Engineer: The surface to be covered is a mostly helical face, part charged and part nonpolar, on a four helix bundle protein from the Microgenomates group.

The target, possibly one domain of that protein: MDQEGRNIHERIFRFALLVLRFVRLIPQTIENKVIIHQLAKSVTSIGANSQEADGSESKKDFIHKFLIARKEAKETNYWIRLVCAHNCKNLELVNQGKKLFDEGEELVKIISAIVKNTRRTQ

The starting 76-residue minibinder: DLPTKADYDRIRAQIDRLAARYRGRGNPRIDAIIDRAERTLDDARDEADPEVLAAHLFDLNVYADRILREAALADD

Structure prediction before any mutation:
């Protein structure tokens, strides 16, 4: 996990910044405010858990922290999809949400690969 | 500006063209994305609720973009 492992933390950080900016495009209706809160919480948790994994002293704890980060990424992707569908007339929101959803799905794949590779090494 | 059957027909045609061009060329990642896209097309075909249709069309546009990106990476 040399070069690509270093790149995953940078990708997660950039993703979080982009999603937090995306949140500002979401209309401030009652139902959207629920999604905004959940989205900001889940996306910031991805990095919090992946950074804690780098401080792990055991393989088991490292894997556990990355599995939490993956769960938060999947949740983030769900909220992006939901808010875009609910606000489908907002073309700027939907276009940006599409790009972020695709990146979030890539993060899930990368984290899954990190976990798989960590389980294989002794 | 809610999605319509015409919006569905356009993305269906795009997915069909991408599948004709890229399926079965030895790239299992592309084949898997096309399979997901085709299942989503089936789910969306007769969807009457425009917001549920919008969710399907969102997914389909992501899949189309991803097929093109994977194909571009494979062109080396």
């Amino acid at each position: 996990m040399d070069q690509e492992g270093r790149n995953i933390h940078e990708r997660i950080f950039r993703f979080a910044l982009l999603v937090l900016r995306f949140v500002r495009l979401i209309p401030q209706t009652i139902e959207n405010k629920v999604i905004i809160h959940q989205l900001a919480k889940s996306v910031t948790s991805i990095g919090a858990n992946s950074q804690e994994a780098d401080g792990s002293e055991s393989k088991k704890d490292f894997i556990h922290k990355f599995l939490i980060a993956r769960k938060e990424a999947k949740e983030t992707n769900y909220w992006i999809r939901l808010v875009c569908a609910h606000n489908c007339k907002n073309l700027e929101l939907v276009n940006q949400g599409k790009k972020l959803f695709d990146e979030g799905e890539e993060l899930v794949k990368i984290i899954s690969a990190i976990v798989k590779n960590t389980r294989r090494t002794q | 500006d809610l999605p319509t059957k015409a919006d569905y027909d356009r993305i269906r045609a795009q997915i069909d063209r991408l599948a004709a061009r890229y399926r079965g060329r030895g790239n299992p990642r592309i084949d898997a994305i096309i399979d997901r896209a085709e299942r989503t097309l089936d789910d969306a075909r007769d969807e009457a609720d425009p917001e549920v249709l919008a969710a399907h069309l969102f997914d389909l546009n992501v899949y189309a973009d991803r097929i093109l990106r994977e194909a571009a990476l494979a062109d080396d």

Analyst: Every structure and outcome here is computed, and none is measured. The starting design has no reliable pose. It is our first template, meaning the best design so far, against which each variant is compared.

Engineer: What about F to W at position 58 with D to N at 65, in the binder's third helix?

Analyst: Neither old residue has assignable contacts. Predicted affinity falls, and there is still no dependable pose to explain why.

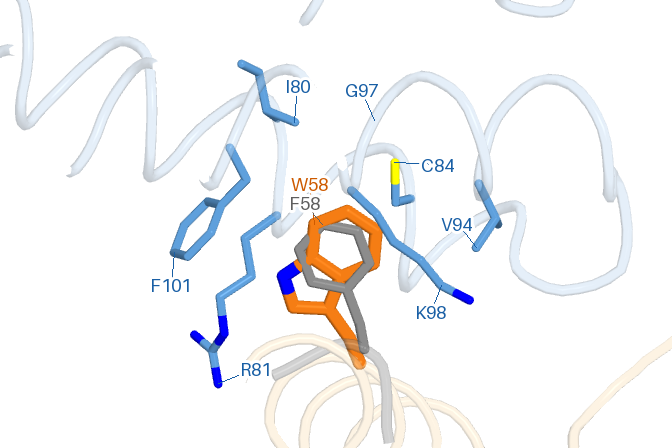
F to W at 58 near target R81, K98 and F101, with the old side chain gray, the new one orange and target residues blue. In every panel, a dashed line is a polar contact in that particular model; the discussion ignores those that don't recur across predictions.

Engineer: And A to R at 54 with D to Y at 65, on the same helix?

Analyst: Their original partners are also unknown. Predicted affinity is lower, and the binder's placement stays uncertain.

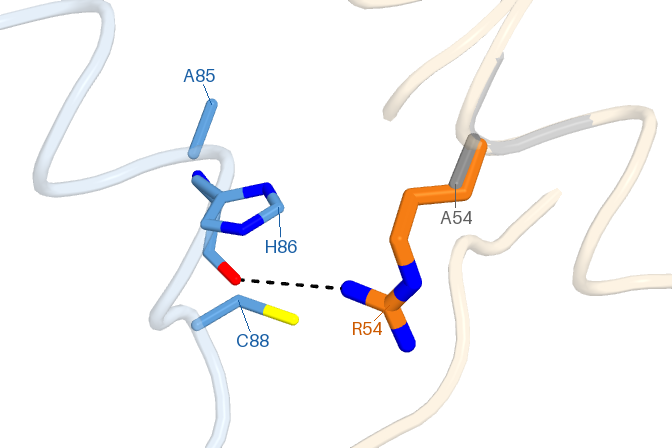
A to R at 54 near target A85, H86 and C88, with the old binder laid onto the new pose.

Engineer: Suppose F to W at 58 comes with R to E at 69, further along that helix?

Analyst: Again without starting contacts to go on, the pair is expected to reduce affinity. No trustworthy interface emerges to suggest a cause.

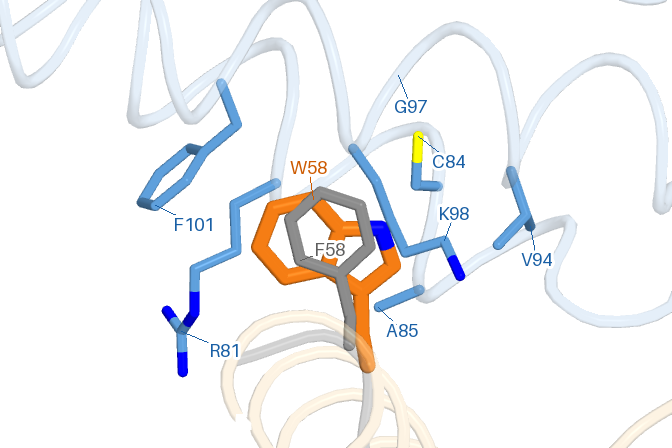
F to W at 58 near target C84, V94 and F101.

Engineer: What of A to G at 55 and N to D at 61, also in the third helix?

Analyst: Neither has a defined partner beforehand. Predicted affinity rises, and this becomes the template. A credible pose appears, with a backbone hydrogen bond from binder G55 to target R81, while binder D61 lies against target K98 in a salt bridge. Glycine may allow a close approach while aspartate supplies a complementary charge, but their contributions cannot be separated.

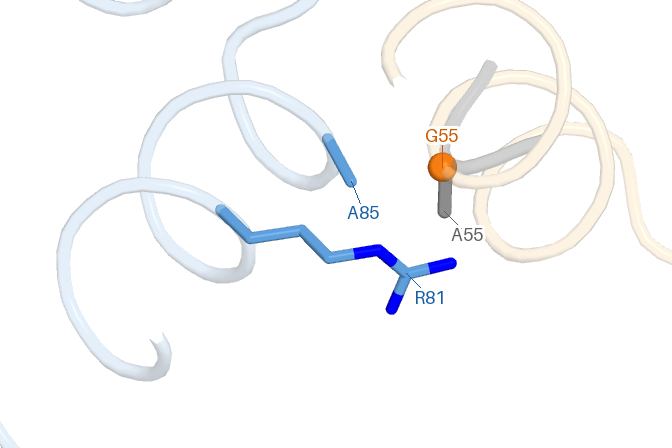
A to G at 55 beside target R81 and A85.

Engineer: Then D to Q at 61 and R to H at 66?

Analyst: Binder D61 pairs with target K98, and binder R66 with target D102, though near the like charge of K109. The variant is predicted to destabilize the complex. Both new residues only graze the target. Binder D65 picks up a salt bridge to K98, but binder L2, E51 and G55 lose contacts. Giving up the original charge pairs probably outweighs that gain.

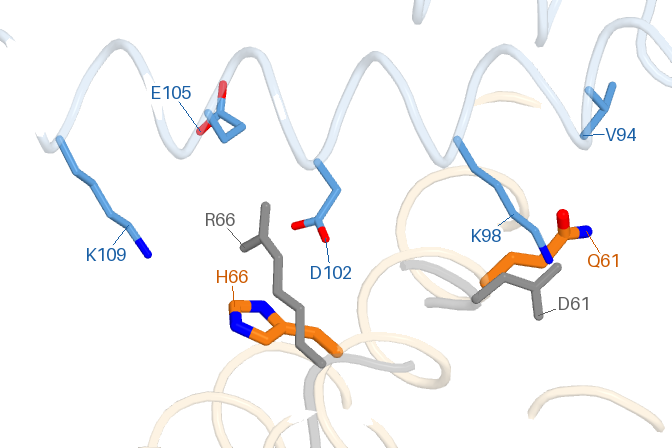
D to Q at 61 and R to H at 66, with target V94, K98, D102 and K109.

Engineer: How about G to E at 55 with D to E at 61?

Analyst: The old residues engage target R81 and K98, respectively. Predicted affinity falls sharply, and no reliable pose remains. A side chain at 55 may crowd the interface, or the longer acid at 61 may fit poorly.

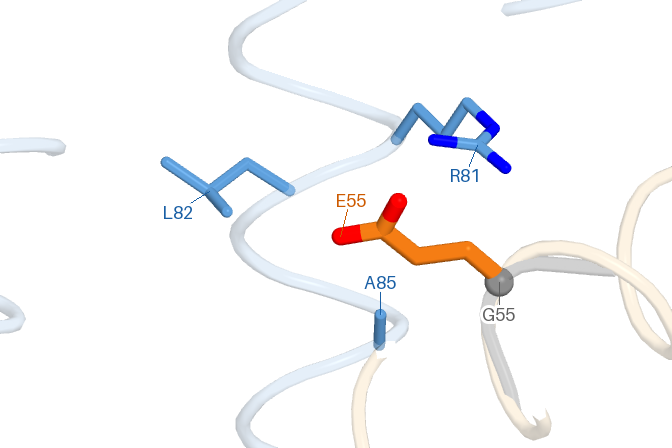
G to E at 55 near target R81, L82 and A85, with the variant laid onto the template's pose.

Engineer: What happens with F to W at 58 and R to A at 66?

Analyst: Binder F58 nestles among target R81, C84, G97, K98 and F101, while R66 pairs with target D102. Predicted affinity is far lower, with the placement unresolved. Tryptophan may be too bulky for that site, and alanine cannot form a salt bridge.

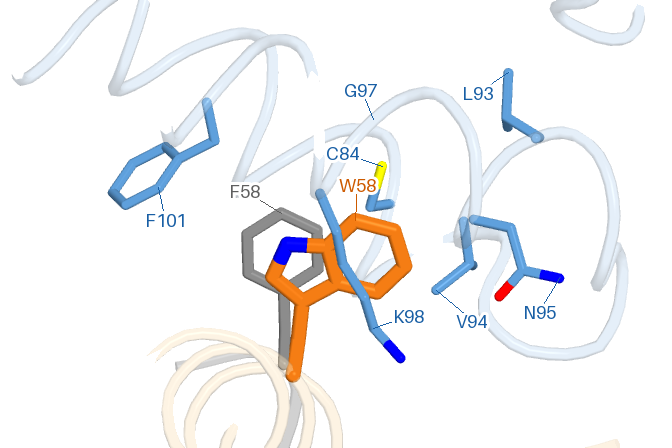
F to W at 58 near target C84, G97 and F101, superimposed on the template's pose.

Engineer: And F to L at 58 with D to K at 61?

Analyst: F58 fills that same site, and D61 pairs with target K98. These substitutions are expected to reduce affinity greatly, leaving no convincing pose. Leucine may underfill the space, and lysine could repel K98.

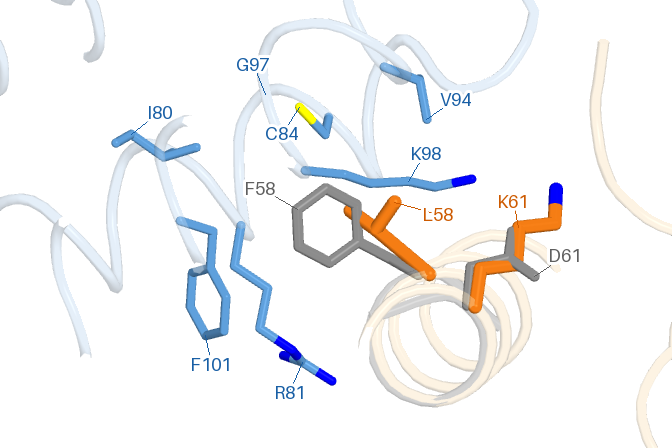
F to L at 58 and D to K at 61 near target C84, K98 and F101, overlaid on the template's pose.

Engineer: What about G to W at 55 with R to K at 66?

Analyst: G55 hydrogen-bonds to target R81, and R66 bridges to target D102. Predicted affinity falls steeply, and the pose becomes uncertain. Lysine keeps the charge, so crowding at 55 is a plausible cause, though it is not isolated.

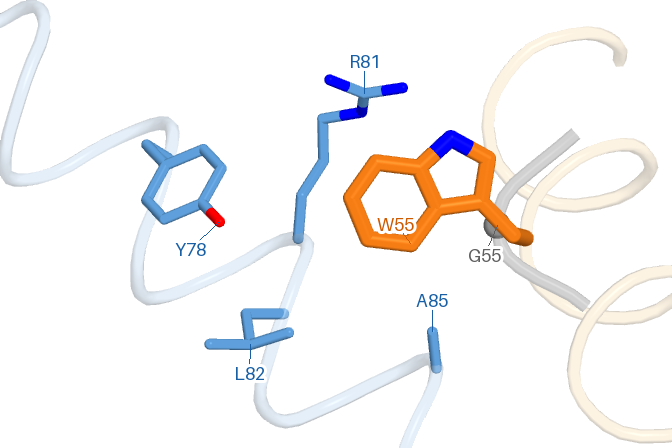
G to W at 55 among target Y78, R81, L82 and A85.

Engineer: How do A to G at 44 and D to L at 59 fare?

Analyst: Binder A44, in the second helix, has no consistent target contact. D59, in the third, rests against target R81 in a salt bridge. Predicted affinity is far higher, and both substitutions enter the template. G44 still has no steady partner, while L59 lies against target R81 and F101. Binder R29 gains a salt bridge to target E106, and binder V62 meets target D102. Binder R66 is no longer close to target K109, although binder E70 now approaches the like-charged E106. Leucine plausibly buries nonpolar surface on the aromatic ring and arginine stem, but G44 may contribute too.

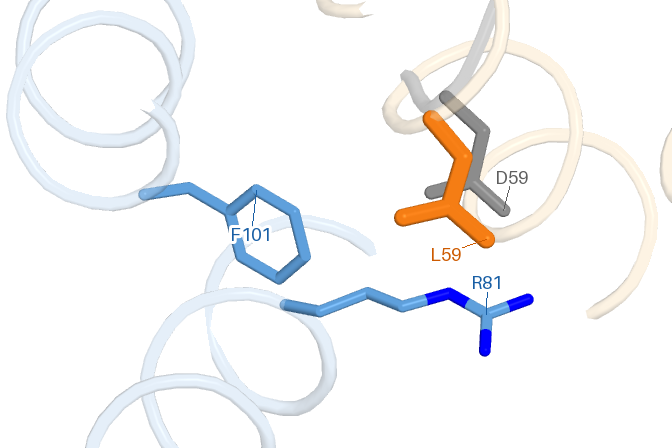
D to L at 59 beside target R81 and F101.

Engineer: Suppose we take E to R at 51 and R to E at 69?

Analyst: Toward opposite ends of the third helix, E51 touches and hydrogen-bonds to target H86, and R69 pairs with target D102. The reversals are predicted to destabilize the complex severely. No dependable pose survives, perhaps because both polar pairings are disrupted.

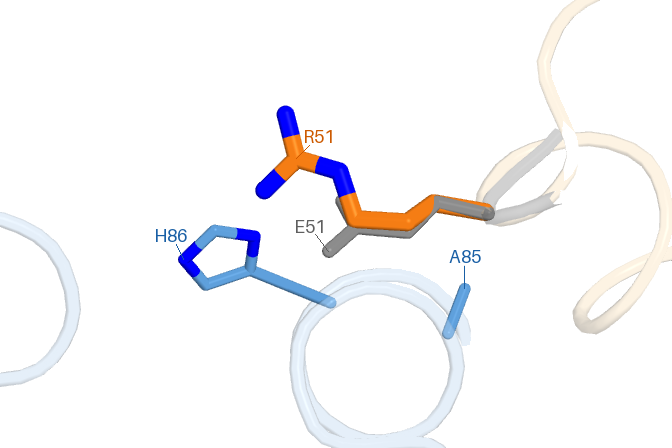
E to R at 51 near target A85 and H86, with the variant placed on the template's pose.

Engineer: What of A to G at 20 and H to F at 56?

Analyst: A20, in the binder's first helix, has no steady target partner, and H56 only brushes target R81. Predicted affinity is much lower. The pose shifts, with neither new residue holding a target contact. The contacts do not explain so large a loss.

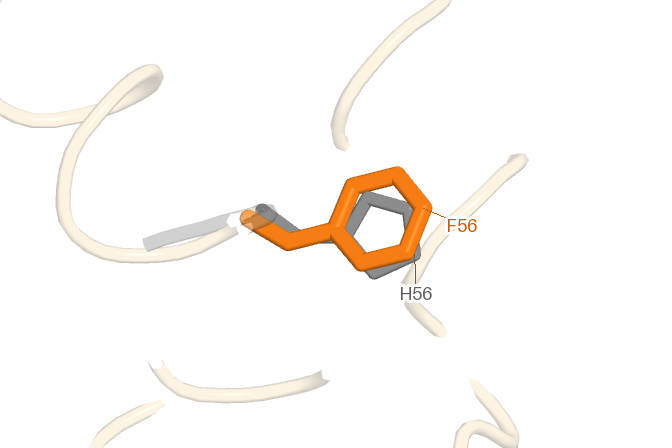
H to F at 56, with the old binder laid onto the new pose and no target residue close enough to draw.

Engineer: And E to M at 51 with R to K at 66?

Analyst: E51 hydrogen-bonds to target H86, and R66 now bridges target D102 and E106. The pair is expected to reduce affinity substantially. M51 merely skims target A85, H86 and C88. K66 keeps both bridges but sits near target K109. The missing hydrogen bond, the added repulsion or both may be responsible.

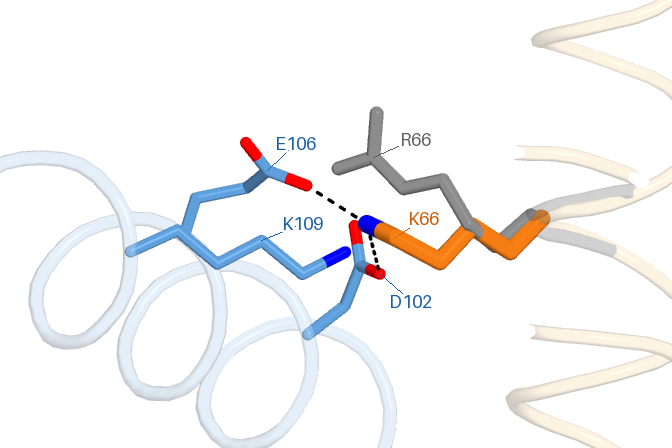
R to K at 66 with target D102, E106 and K109.

Engineer: What if Q to H at 14 accompanies H to F at 56?

Analyst: Q14, in the first helix, lacks a lasting target contact, and H56 grazes target R81. Predicted affinity falls a long way, with no reliable pose. Both variants carrying F56 fare badly, which casts suspicion on it without revealing a mechanism.

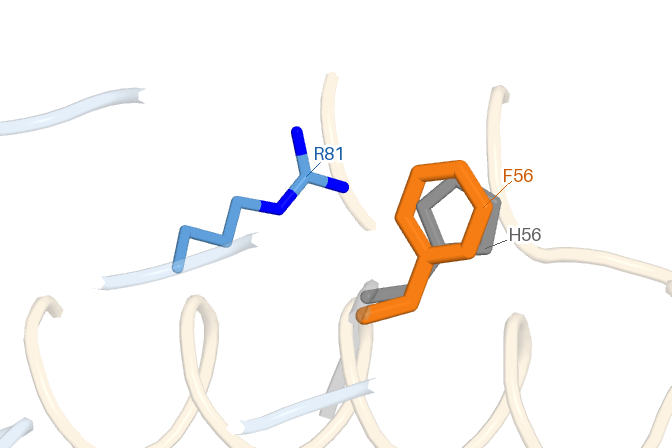
H to F at 56 near target R81, superimposed on the template's pose.

Engineer: How about L to D at 59 with R to A at 69?

Analyst: L59 contacts target R81 and F101, and R69 pairs with target D102. This is predicted to destabilize the complex greatly. D59 regains the R81 salt bridge but loses F101, and A69 has no steady partner. Either loss could matter.

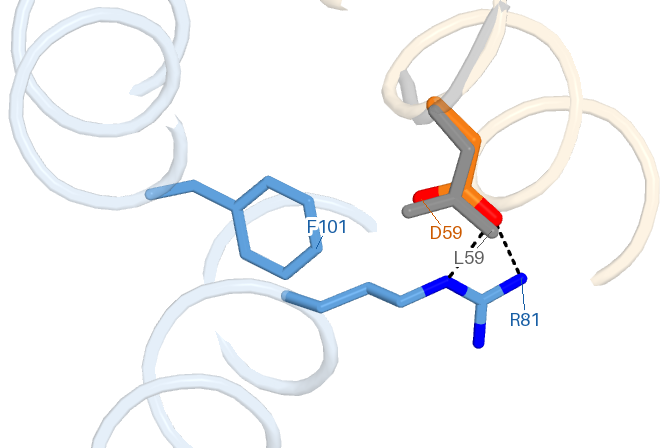
L to D at 59 beside target R81 and F101.

Engineer: And L to E at 2 with L to D at 59?

Analyst: L2, in a binder loop, leans on target K89, and L59 on target R81 and F101. Predicted affinity is far lower. Yet E2 forms a salt bridge with K89, as D59 does with R81. Both variants restoring D59 lose its position's contact with F101, suggesting that nonpolar packing there is worth more than a charge pair.

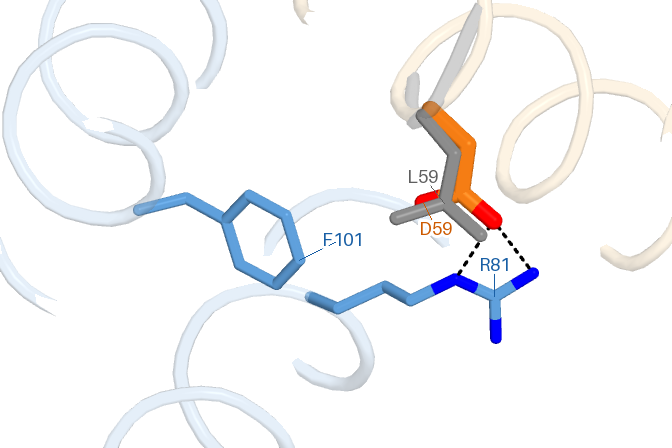
L to D at 59, shown with target R81 and F101.

Engineer: Which design is best overall?

Analyst: The one carrying A to G at 44 and 55, D to L at 59 and N to D at 61. Its predicted affinity is far higher than the starting design's, and its interface is modelled with confidence.

Its sequence: DLPTKADYDRIRAQIDRLAARYRGRGNPRIDAIIDRAERTLDDGRDEADPEVLAGHLFLLDVYADRILREAALADD

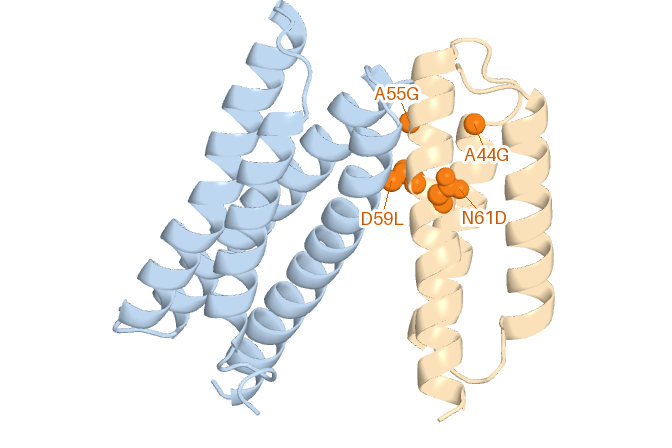
The whole final complex, with the target pale blue, the binder pale orange and side chains that differ from the start as orange spheres.

Engineer: What does this target want from a binder?

Analyst: The predictions favor a helix with a nonpolar center: binder F58, L59 and V62 around target F101, with glycine at 55 close to target R81. Around that center they favor complementary polar side chains: binder E51 for target H86, D61 for target K98, and arginines at 29, 36, 66 and 69 for the target's acidic D102, E105 and E106. Binder L2 and A54 add packing around the target's C88 and K89 loop.

They disfavor bulk at 55, tryptophan or leucine at 58, aspartate at 59, phenylalanine at 56, and removing or reversing the paired charges. Because the substitutions come in pairs, each preference at a single position remains an inference.